# Reading the interface between a minibinder and an amidohydrolase

The target was an amidohydrolase family protein from Burkholderiales, possibly a single domain of it.

Target sequence: MTPAPHAPAGPPSGAAHPIGVTDGVDCHFHVIAPPEDAPMAPGRSYTPAPAPLAAWRARLGGLGLRQGVVVQPSLYGTDARVLLDALAQGGGALVGVAAATPEVDEATLDRWAEAGVRGLRMAHFEPGDPRALSGFVHFEAAFDALAPRMAARGWHLQLLTDSRLLPALAPRLRRSPVPVVLDHMGRTPARLGTAHAGMQSLCALLAEGVVWVKLSGVANVSEAAPGYEDARAVHDALLAAAPERLVWGSDWPHTRPQGEVPDTAALLRHFLAWTPEAWHAPILCRQPRALYGLPDITQPAAASV

The starting design was a three-helix minibinder of 67 residues.

Starting sequence: MSINEYLKEEYPDPEDREEFLNEFGLKLYDEFLDFIVENVEVLPGVDSQEDYDDKMLELFKKFLEEQ

Predicted starting complex, target first:
């Protein structure tokens, strides 16, 4: 009798990732339905390909990111239909960031909270920003009216801005009644270095505990794709300012790339290479779970499956 | 007064305003943001959206005069 074939031991799992990421949170991604299933905002400059939740699970789940924050893309305006469908399919692994004008009623906000929405996204940029898209809710139009209603729900503001605008905006952010999470490293241009007043204001807001920052969307910061080496200085300055107020996001599916479409796996590897190992689990796991109210998945529920 | 309100007064025809903003966006927008950080000392304490708007308009006009 031949011995039963034994499966060779696979390489050490490294917990499904060589650097040890097995249960991280992707704090910034979008879901895009086929156009026939959800209308997109008029006046947009292009129609992105569908990017369903299953594709995110395959790509980011394969990298160890098993929880996430689904962010409303500007192409859907305030129509949360696709976002809510993704949250319903998330099995408790997702929270959402929606978009609303001040005219939104309380019943809608309550339904969104029930579905897993935990914040609202707004944009803050000056007229003429070539990255300004129709479909964003603008901070100046909406925040004062919505902030008390967000505070009542324990929600946060997710703000897309540019760090060069922060010296003027910072006093208002310091008085925010809700937590403030800045997108994409504050869209801080790497070409200016880190001594300029915008970067200094961003770092001060971080150090004061006024803002959180997403280490995401490096193409908004860098002119040196695909290695993004010029953005390393911005990354290092954010870490030095307040590493305990940073979270990571993929920005998958990269709907508005500047030049070459980012390689999602490479973006995670840049983060891991640029960040001290002691901060990998805090930034990828513990901090986003606390910020977004996500369960700790390293302790599975008693109801096994 | 915001920059948007100012531009509506300076370019009442929406097509003219859109043309200005497209050209400004392509050629000058990043330079305007750089100018803002180089001139932060002209920004007083900003307590409201109106204060913010007034100061950003002041910088915008100053920037345009220097072009």
């Amino acid at each position: 009798m031949t011995p039963a074939p034994h499966a060779p031991a696979g390489p050490p799992s490294g917990a499904a990732h060589p650097i040890g990421v097995t249960d991280g949170v992707d704090c910034h991604f979008h879901v895009i339905a086929p156009p026939e299933d959800a209308p997109m905002a008029p006046g947009r400059s292009y129609t992105p390909a569908p990017a369903p939740l299953a594709a995110w699970r395959a790509r980011l789940g394969g990298l160890g990111l098993r929880q996430g924050v689904v962010v409303q893309p500007s192409l859907y305006g305030t129509d949360a239909r696709v976002l809510l469908d993704a949250l319903a399919q998330g099995g408790g692994a997702l929270v959402g960031v929606a978009a609303a004008t001040p005219e939104v009623d309380e019943a809608t906000l309550d339904r969104w909270a029930e579905a897993g929405v935990r914040g609202l996204r707004m944009a803050h940029f000056e007229p003429g920003d070539p990255r300004a898209l129709s479909g964003f809710v603008h901070f100046e139009a909406a925040f004062d009216a919505l902030a008390p209603r967000m505070a009542a729900r324990g929600w946060h503001l997710q703000l897309l801005t540019d760090s060069r605008l922060l010296p003027a905006l910072a006093p208002r952010l310091r008085r925010s009644p809700v937590p403030v999470v800045l997108d994409h490293m504050g869209r801080t241009p790497a070409r200016l270095g880190t001594a300029h007043a915008g970067m200094q204001s961003l770092c001060a807001l971080l150090a004061e505990g006024v803002v959180w920052v997403k280490l995401s969307g490096v193409a908004n910061v860098s002119e040196a794709a695909p290695g993004y080496e010029d953005a390393r200085a911005v990354h290092d300055a954010l870490l030095a300012a307040a590493p305990e107020r940073l979270v990571w996001g993929s920005d998958w599916p990269h709907t508005r790339p500047q030049g070459e479409v980012p390689d999602t796996a490479a973006l995670l590897r840049h983060f891991l290479a640029w960040t001290p190992e002691a901060w990998h689990a805090p930034i990828l796991c513990r901090q986003p779970r606390a910020l977004y109210g996500l369960p700790d998945i390293t302790q599975p529920a008693a109801a096994s499956v | 007064m915001s920059i948007n309100e100012y531009l509506k007064e300076e370019y009442p025809d929406p097509e003219d305003r859109e043309e200005f903003l497209n050209e400004f966006g392509l050629k000058l927008y990043d330079e305007f943001l750089d100018f803002i950080v180089e001139n932060v000392e002209v920004l007083p304490g900003v307590d409201s959206q109106e204060d913010y708007d007034d100061k950003m308009l002041e910088l915008f006009k100053k920037f345009l005069e220097e072009q």

Every structure and binding outcome here is a computed prediction, not a measurement. Residues numbered above 100 belong to the target, and the others to the binder.

Helix 2 supplied much of the starting interface. Its Y29 lay along the target loop from E126 to P130, while D30 and D34 formed salt bridges with target arginines, and L33, V37, V40 and L43 provided nonpolar packing. Helix 1 touched target P127. On helix 3, Q49 met target E140 and R172, Y52 hydrogen-bonded to H124 and E126, and M56 rested against E126. Each round mutated the parent sequence, meaning the best design up to that point.

## 1. G25L

The G25L mutation was predicted to hurt binding badly. On helix 2, glycine had only grazed target G128 and P130. Leucine packed against P130, but the binder shifted, and I3 and L21 lost contact with target P127. There may have been too little room for a branched side chain beside this loop. G25 was retained.

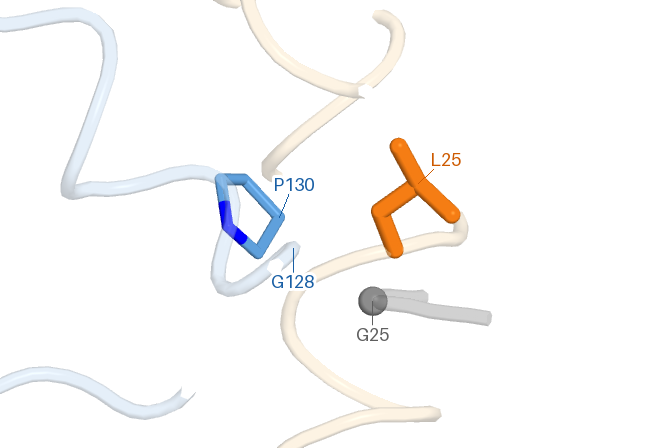
G25L is shown with the old residue in gray, the new one in orange, and target G128 and P130 in blue. In every panel, a dashed line is a polar contact in that particular model; the text follows the consensus of the predictions, so the two can differ.

## 2. Q49K

With the binder carrying Q49K, affinity was expected to rise. Lysine kept glutamine's packing against target E140 and R172 but gave up the hydrogen bond to R172. Elsewhere, L21 and L43 gained packing, and D47 lost its salt bridge to target R175. A positive charge near acidic E140 may have helped, although no salt bridge appeared there. This variant became the parent sequence.

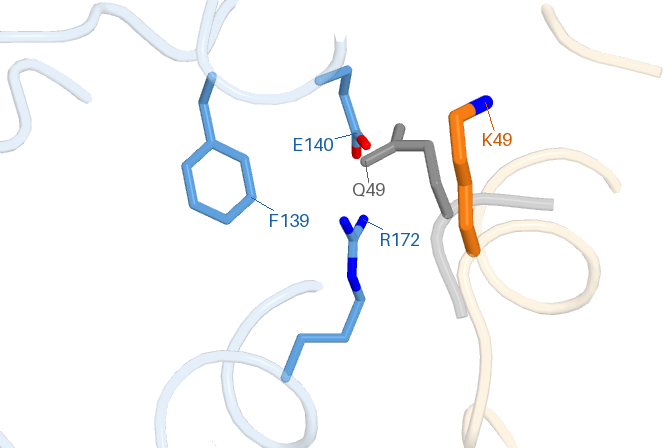
Q49K is shown with target F139, E140 and R172.

## 3. Y52F and M56F

Per the model, Y52F with M56F probably lowered affinity sharply. Without its hydroxyl, residue 52 lost the hydrogen bonds to target H124 and E126 and packed only against A168. F56 still met E126 and also reached L165 and A168. Lost polar bonds and added bulk were both plausible causes, which this round could not separate. Neither mutation was kept.

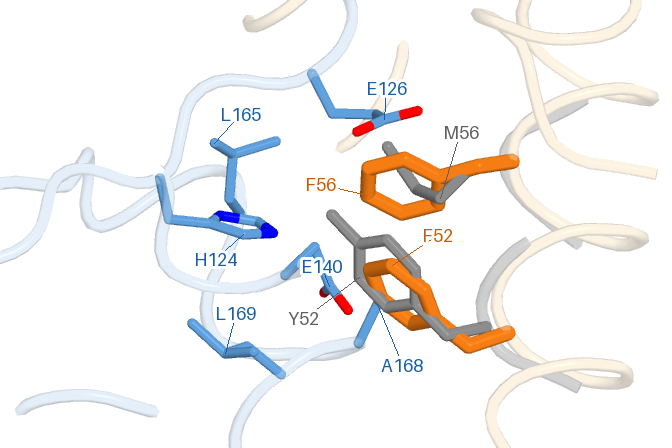
Y52F and M56F are shown with target H124, E126, L165, A168 and L169.

## 4. Y29V

In silico, the Y29V variant's affinity fell far below that of the parent sequence. Tyrosine had lain along the target loop, hydrogen-bonding to D129 and the E126 backbone. With valine, the binder could not be placed reliably. Valine has neither the reach nor the hydroxyl of tyrosine, so an anchor had probably been removed. Y29 stayed.

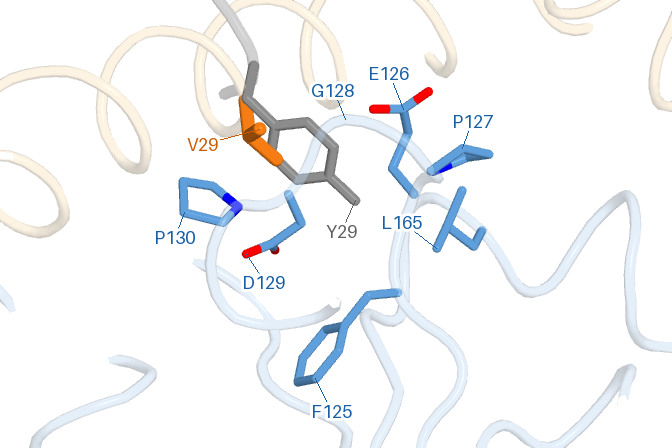
Y29V is shown with target F125 through P130 and L165.

## 5. L21V and L43V

Computed against the parent sequence, L21V with L43V came out negative for binding. Residue 21 kept target P127 but lost G128, and residue 43 no longer held P167 or A168. Valine is shorter than leucine, so reach may have mattered at either site or both. The leucines were retained.

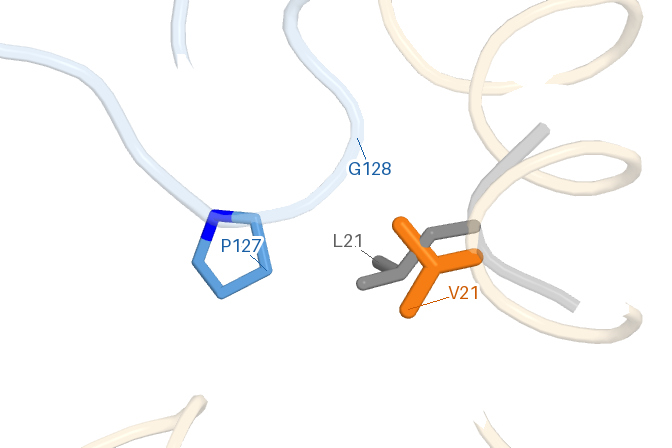
L21V is shown with target P127 and G128.

## 6. D47W and K49H

With D47W and K49H, affinity was predicted to decrease. In the binder's loop, tryptophan exchanged a backbone hydrogen bond to target R175 for packing against A168 and P171, while L43 lost its contacts. Histidine, usually uncharged, kept target R172 but lost E140. The new packing apparently did not repay these losses, and the pair was dropped.

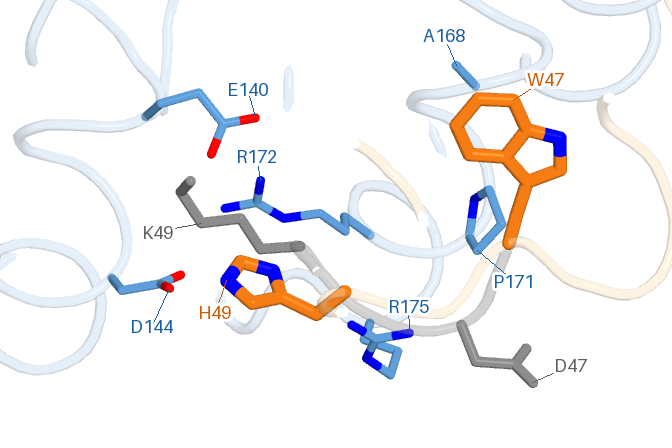
D47W and K49H are shown with target E140, A168, P171, R172 and R175.

## 7. N4E

The N4E mutation was modelled as neutral for binding. In this comparison, both asparagine and glutamate on helix 1 only brushed target P127, which suggested that the added charge had little to act on. The parent sequence stood.

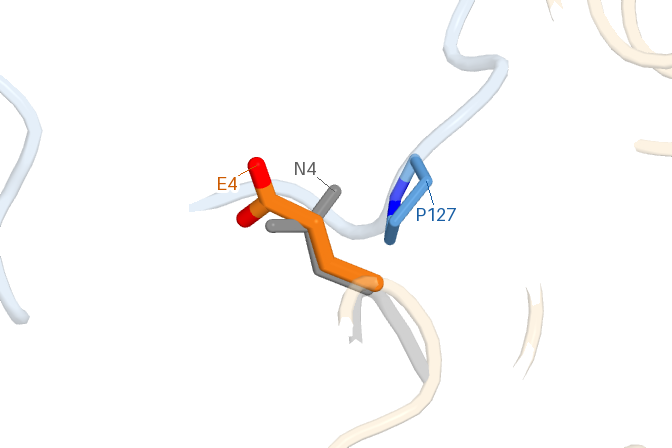
N4E is shown with target P127.

## 8. V42I and K62L

Once the binder carried V42I and K62L, its predicted affinity rose. Neither position, on helices 2 and 3 respectively, made steady contact with the target before or after, so the contacts did not explain the gain. The more hydrophobic side chains may have stabilized the binder's own fold, but neither could be credited alone. Both joined Q49K in the parent sequence.

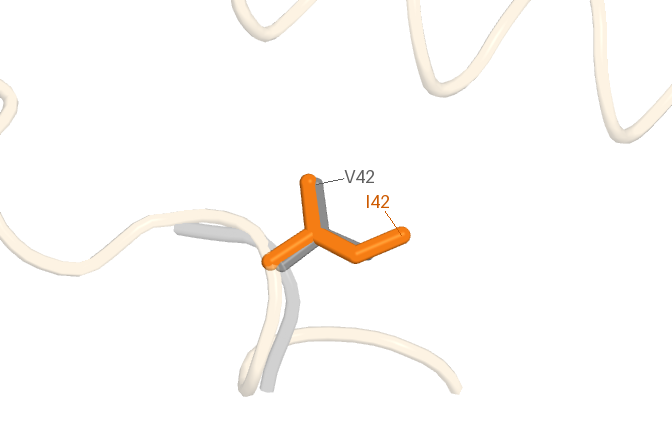
V42I is shown, with no target residue near enough to draw.

## 9. E31K and S48D

According to the model, E31K with S48D probably left affinity unaltered. Residue 31 stayed clear of the target, and loop residue 48 lost its faint contact with target R172 and R175. Binder V46 gained a backbone hydrogen bond and packing with target A168 as L43 let go, so gains and losses may have cancelled. Neither mutation was adopted.

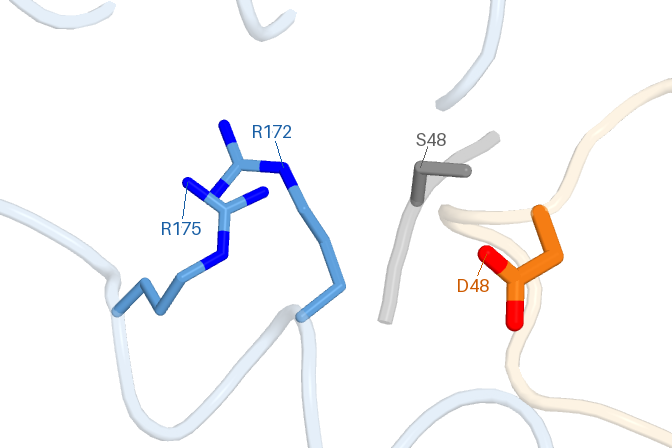
S48D is shown with target R172 and R175.

## 10. M56W

The M56W variant's computed affinity declined steeply relative to the parent sequence. Methionine had packed against target E126, whereas tryptophan lay against L165 and A168. Binder N4, L21 and Y29 also lost packing along the target loop. The large, rigid ring probably disturbed a fit that flexible methionine allowed, and M56 remained.

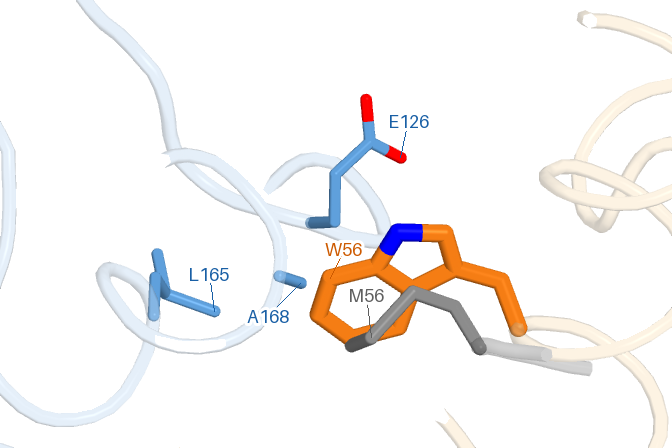
M56W is shown with target E126, L165 and A168.

## 11. I36T and E58I

Against the parent sequence, the computed outcome for I36T with E58I was unfavorable. I36 had only skimmed target R164 and L165, and threonine added a hydrogen bond to the R164 backbone. Residue 58 had no steady target contact in either form. Binder D47 regained its salt bridge, but D53 came close to target E140, and repulsion between those acids may have offset the new bonds. The pair was discarded.

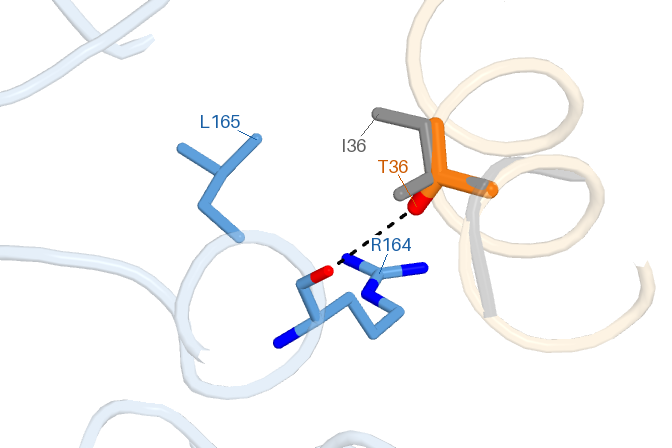
I36T is shown with target R164 and L165.

## 12. G25M and Y29R

Given G25M and Y29R, affinity was expected to drop. Methionine made only glancing contact with target P127 and L133. Arginine lost tyrosine's hydrogen bonds and packing along the loop and placed a positive charge near target R187. That offered a likely explanation, though the two mutations were not tested apart. Neither was carried forward.

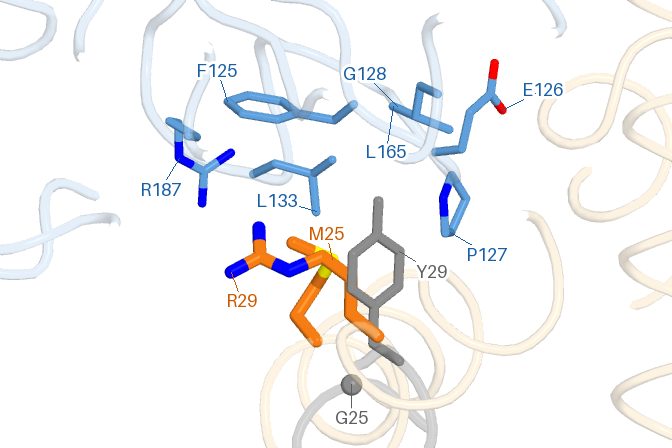
G25M and Y29R are shown with target F125 through G128, L133 and R187.

## 13. V37Y

The V37Y mutation hurt modelled binding severely. Valine had sat against target R164 and A197. Tyrosine kept both and added L192 and H196, while binder D34 lost its packing against L192. The ring may have crowded its neighbor on helix 2, although the contacts alone did not account for so large a loss. V37 was retained.

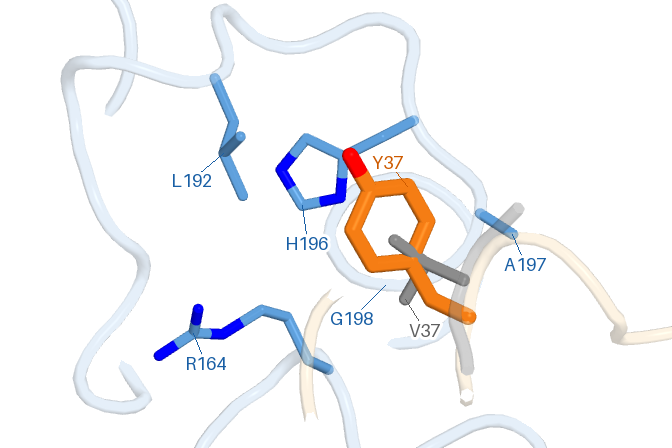
V37Y is shown with target R164, L192, H196, A197 and G198.

## 14. K8E and S48D

For a binder carrying K8E and S48D, predicted affinity fell. Residue 8 had no steady target contact, and residue 48 went from grazing target R172 and R175 to grazing only R175. Farther away, Y29 lost its hydrogen bond to target D129. Because S48D had been tolerated in round 9, an indirect effect of K8E seemed possible, but neither round isolated a mutation. The parent sequence was unchanged.

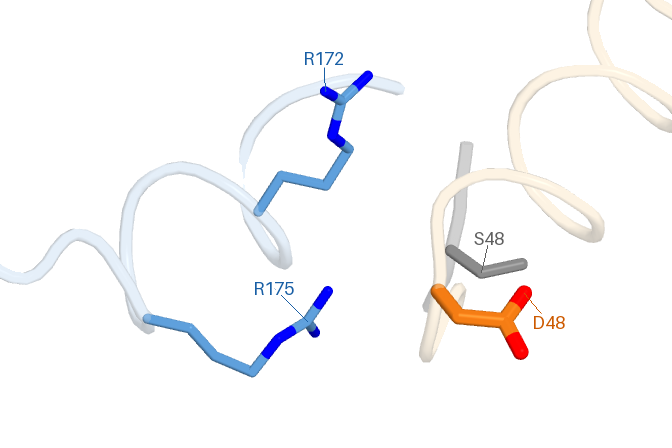
S48D is shown alongside target R172 and R175.

## 15. P14E

Per the model, P14E probably made no difference to affinity. Neither proline nor glutamate at this early position in helix 2 engaged the target, consistent with a tolerant site outside the interface. P14 stayed.

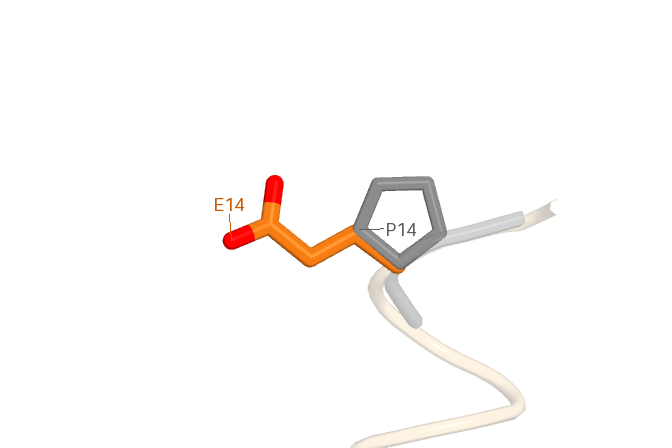
P14E is shown, with no target residue close enough to include.

## 16. L21Q and M56Y

In silico, the variant with L21Q and M56Y bound far more weakly than the parent sequence. Polar glutamine only brushed target P127 and G128, where leucine had packed. Y56 left target E126 for L165 and A168, and Y52 also lost its hold on E126. The resemblance to M56W suggested that a ring at position 56 fitted poorly, though L21Q may have contributed. Both were rejected.

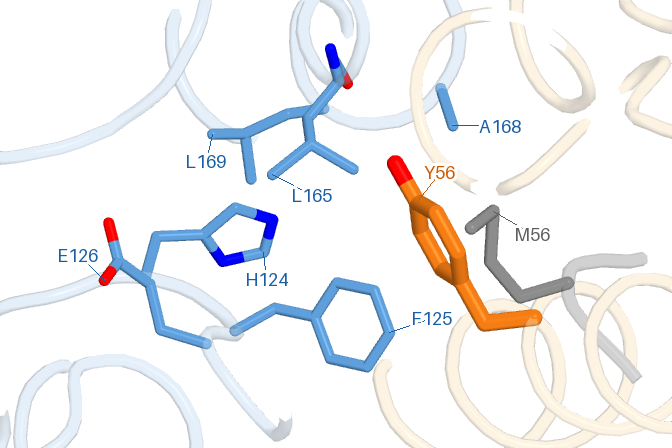
M56Y is shown with target H124, E126, L165, A168 and L169.

## 17. D34E

With D34E, affinity was predicted to decrease. Aspartate had formed salt bridges with target R164 and R191. Glutamate, longer by one methylene, kept R164 but lost R191 and hydrogen-bonded to H196 instead. D30 also lost its backbone hydrogen bond to R164. Since the charge was unchanged, side-chain length probably mattered. D34 was kept.

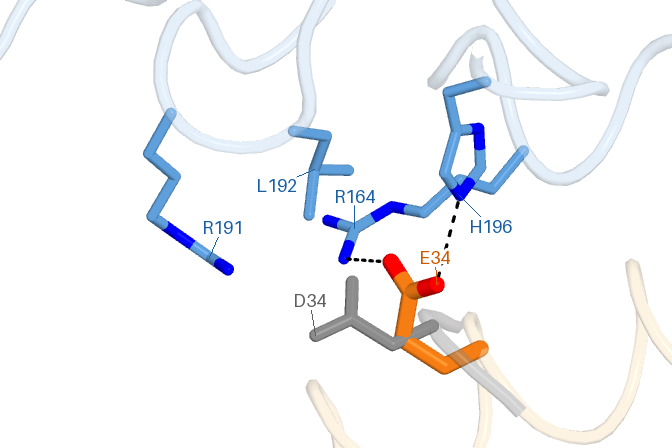
D34E is shown with target R164, R191, L192 and H196.

## The resulting design and its lessons

The best design carried Q49K, V42I and K62L. It was predicted to bind far better than the starting design, and its interface was modelled with confidence.

Final sequence: MSINEYLKEEYPDPEDREEFLNEFGLKLYDEFLDFIVENVEILPGVDSKEDYDDKMLELFKLFLEEQ

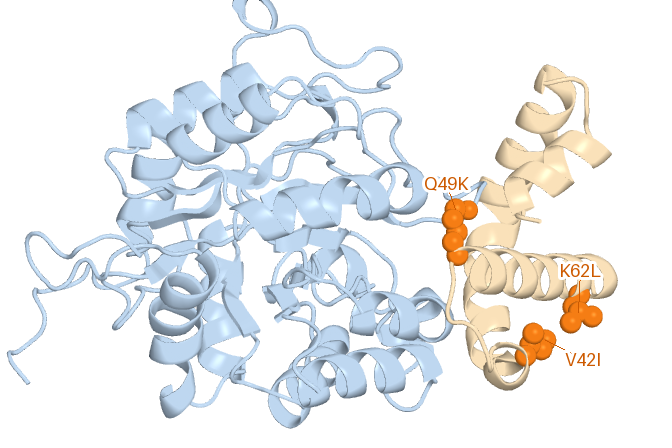
The final complex is shown with the target in pale blue, the binder in pale orange, and side chains that differ from the start as orange spheres.

Along the target's H124 to P130 stretch, the predictions favored tyrosines at binder positions 29 and 52, each combining ring packing with hydrogen bonds. They were supported by leucine at 21, glycine at 25 and flexible methionine at 56. Target R164 and R191 were met by aspartates at 30 and 34, with the shorter acid preferred at 34. Aliphatic side chains at 33, 37, 40 and 43 covered the adjoining surface, and lysine was favored over glutamine at 49, beside target E140. Away from the interface, I42 and L62 were favored as a pair.

The predictions argued against replacing Y29 and against aromatic rings at 37 or 56. Variants that enlarged G25, shortened the contacting leucines or brought like charges together also fared worse, though often with a second mutation present. On this target, preserving the fit along the loop and at the arginines appeared to matter more than adding contacts.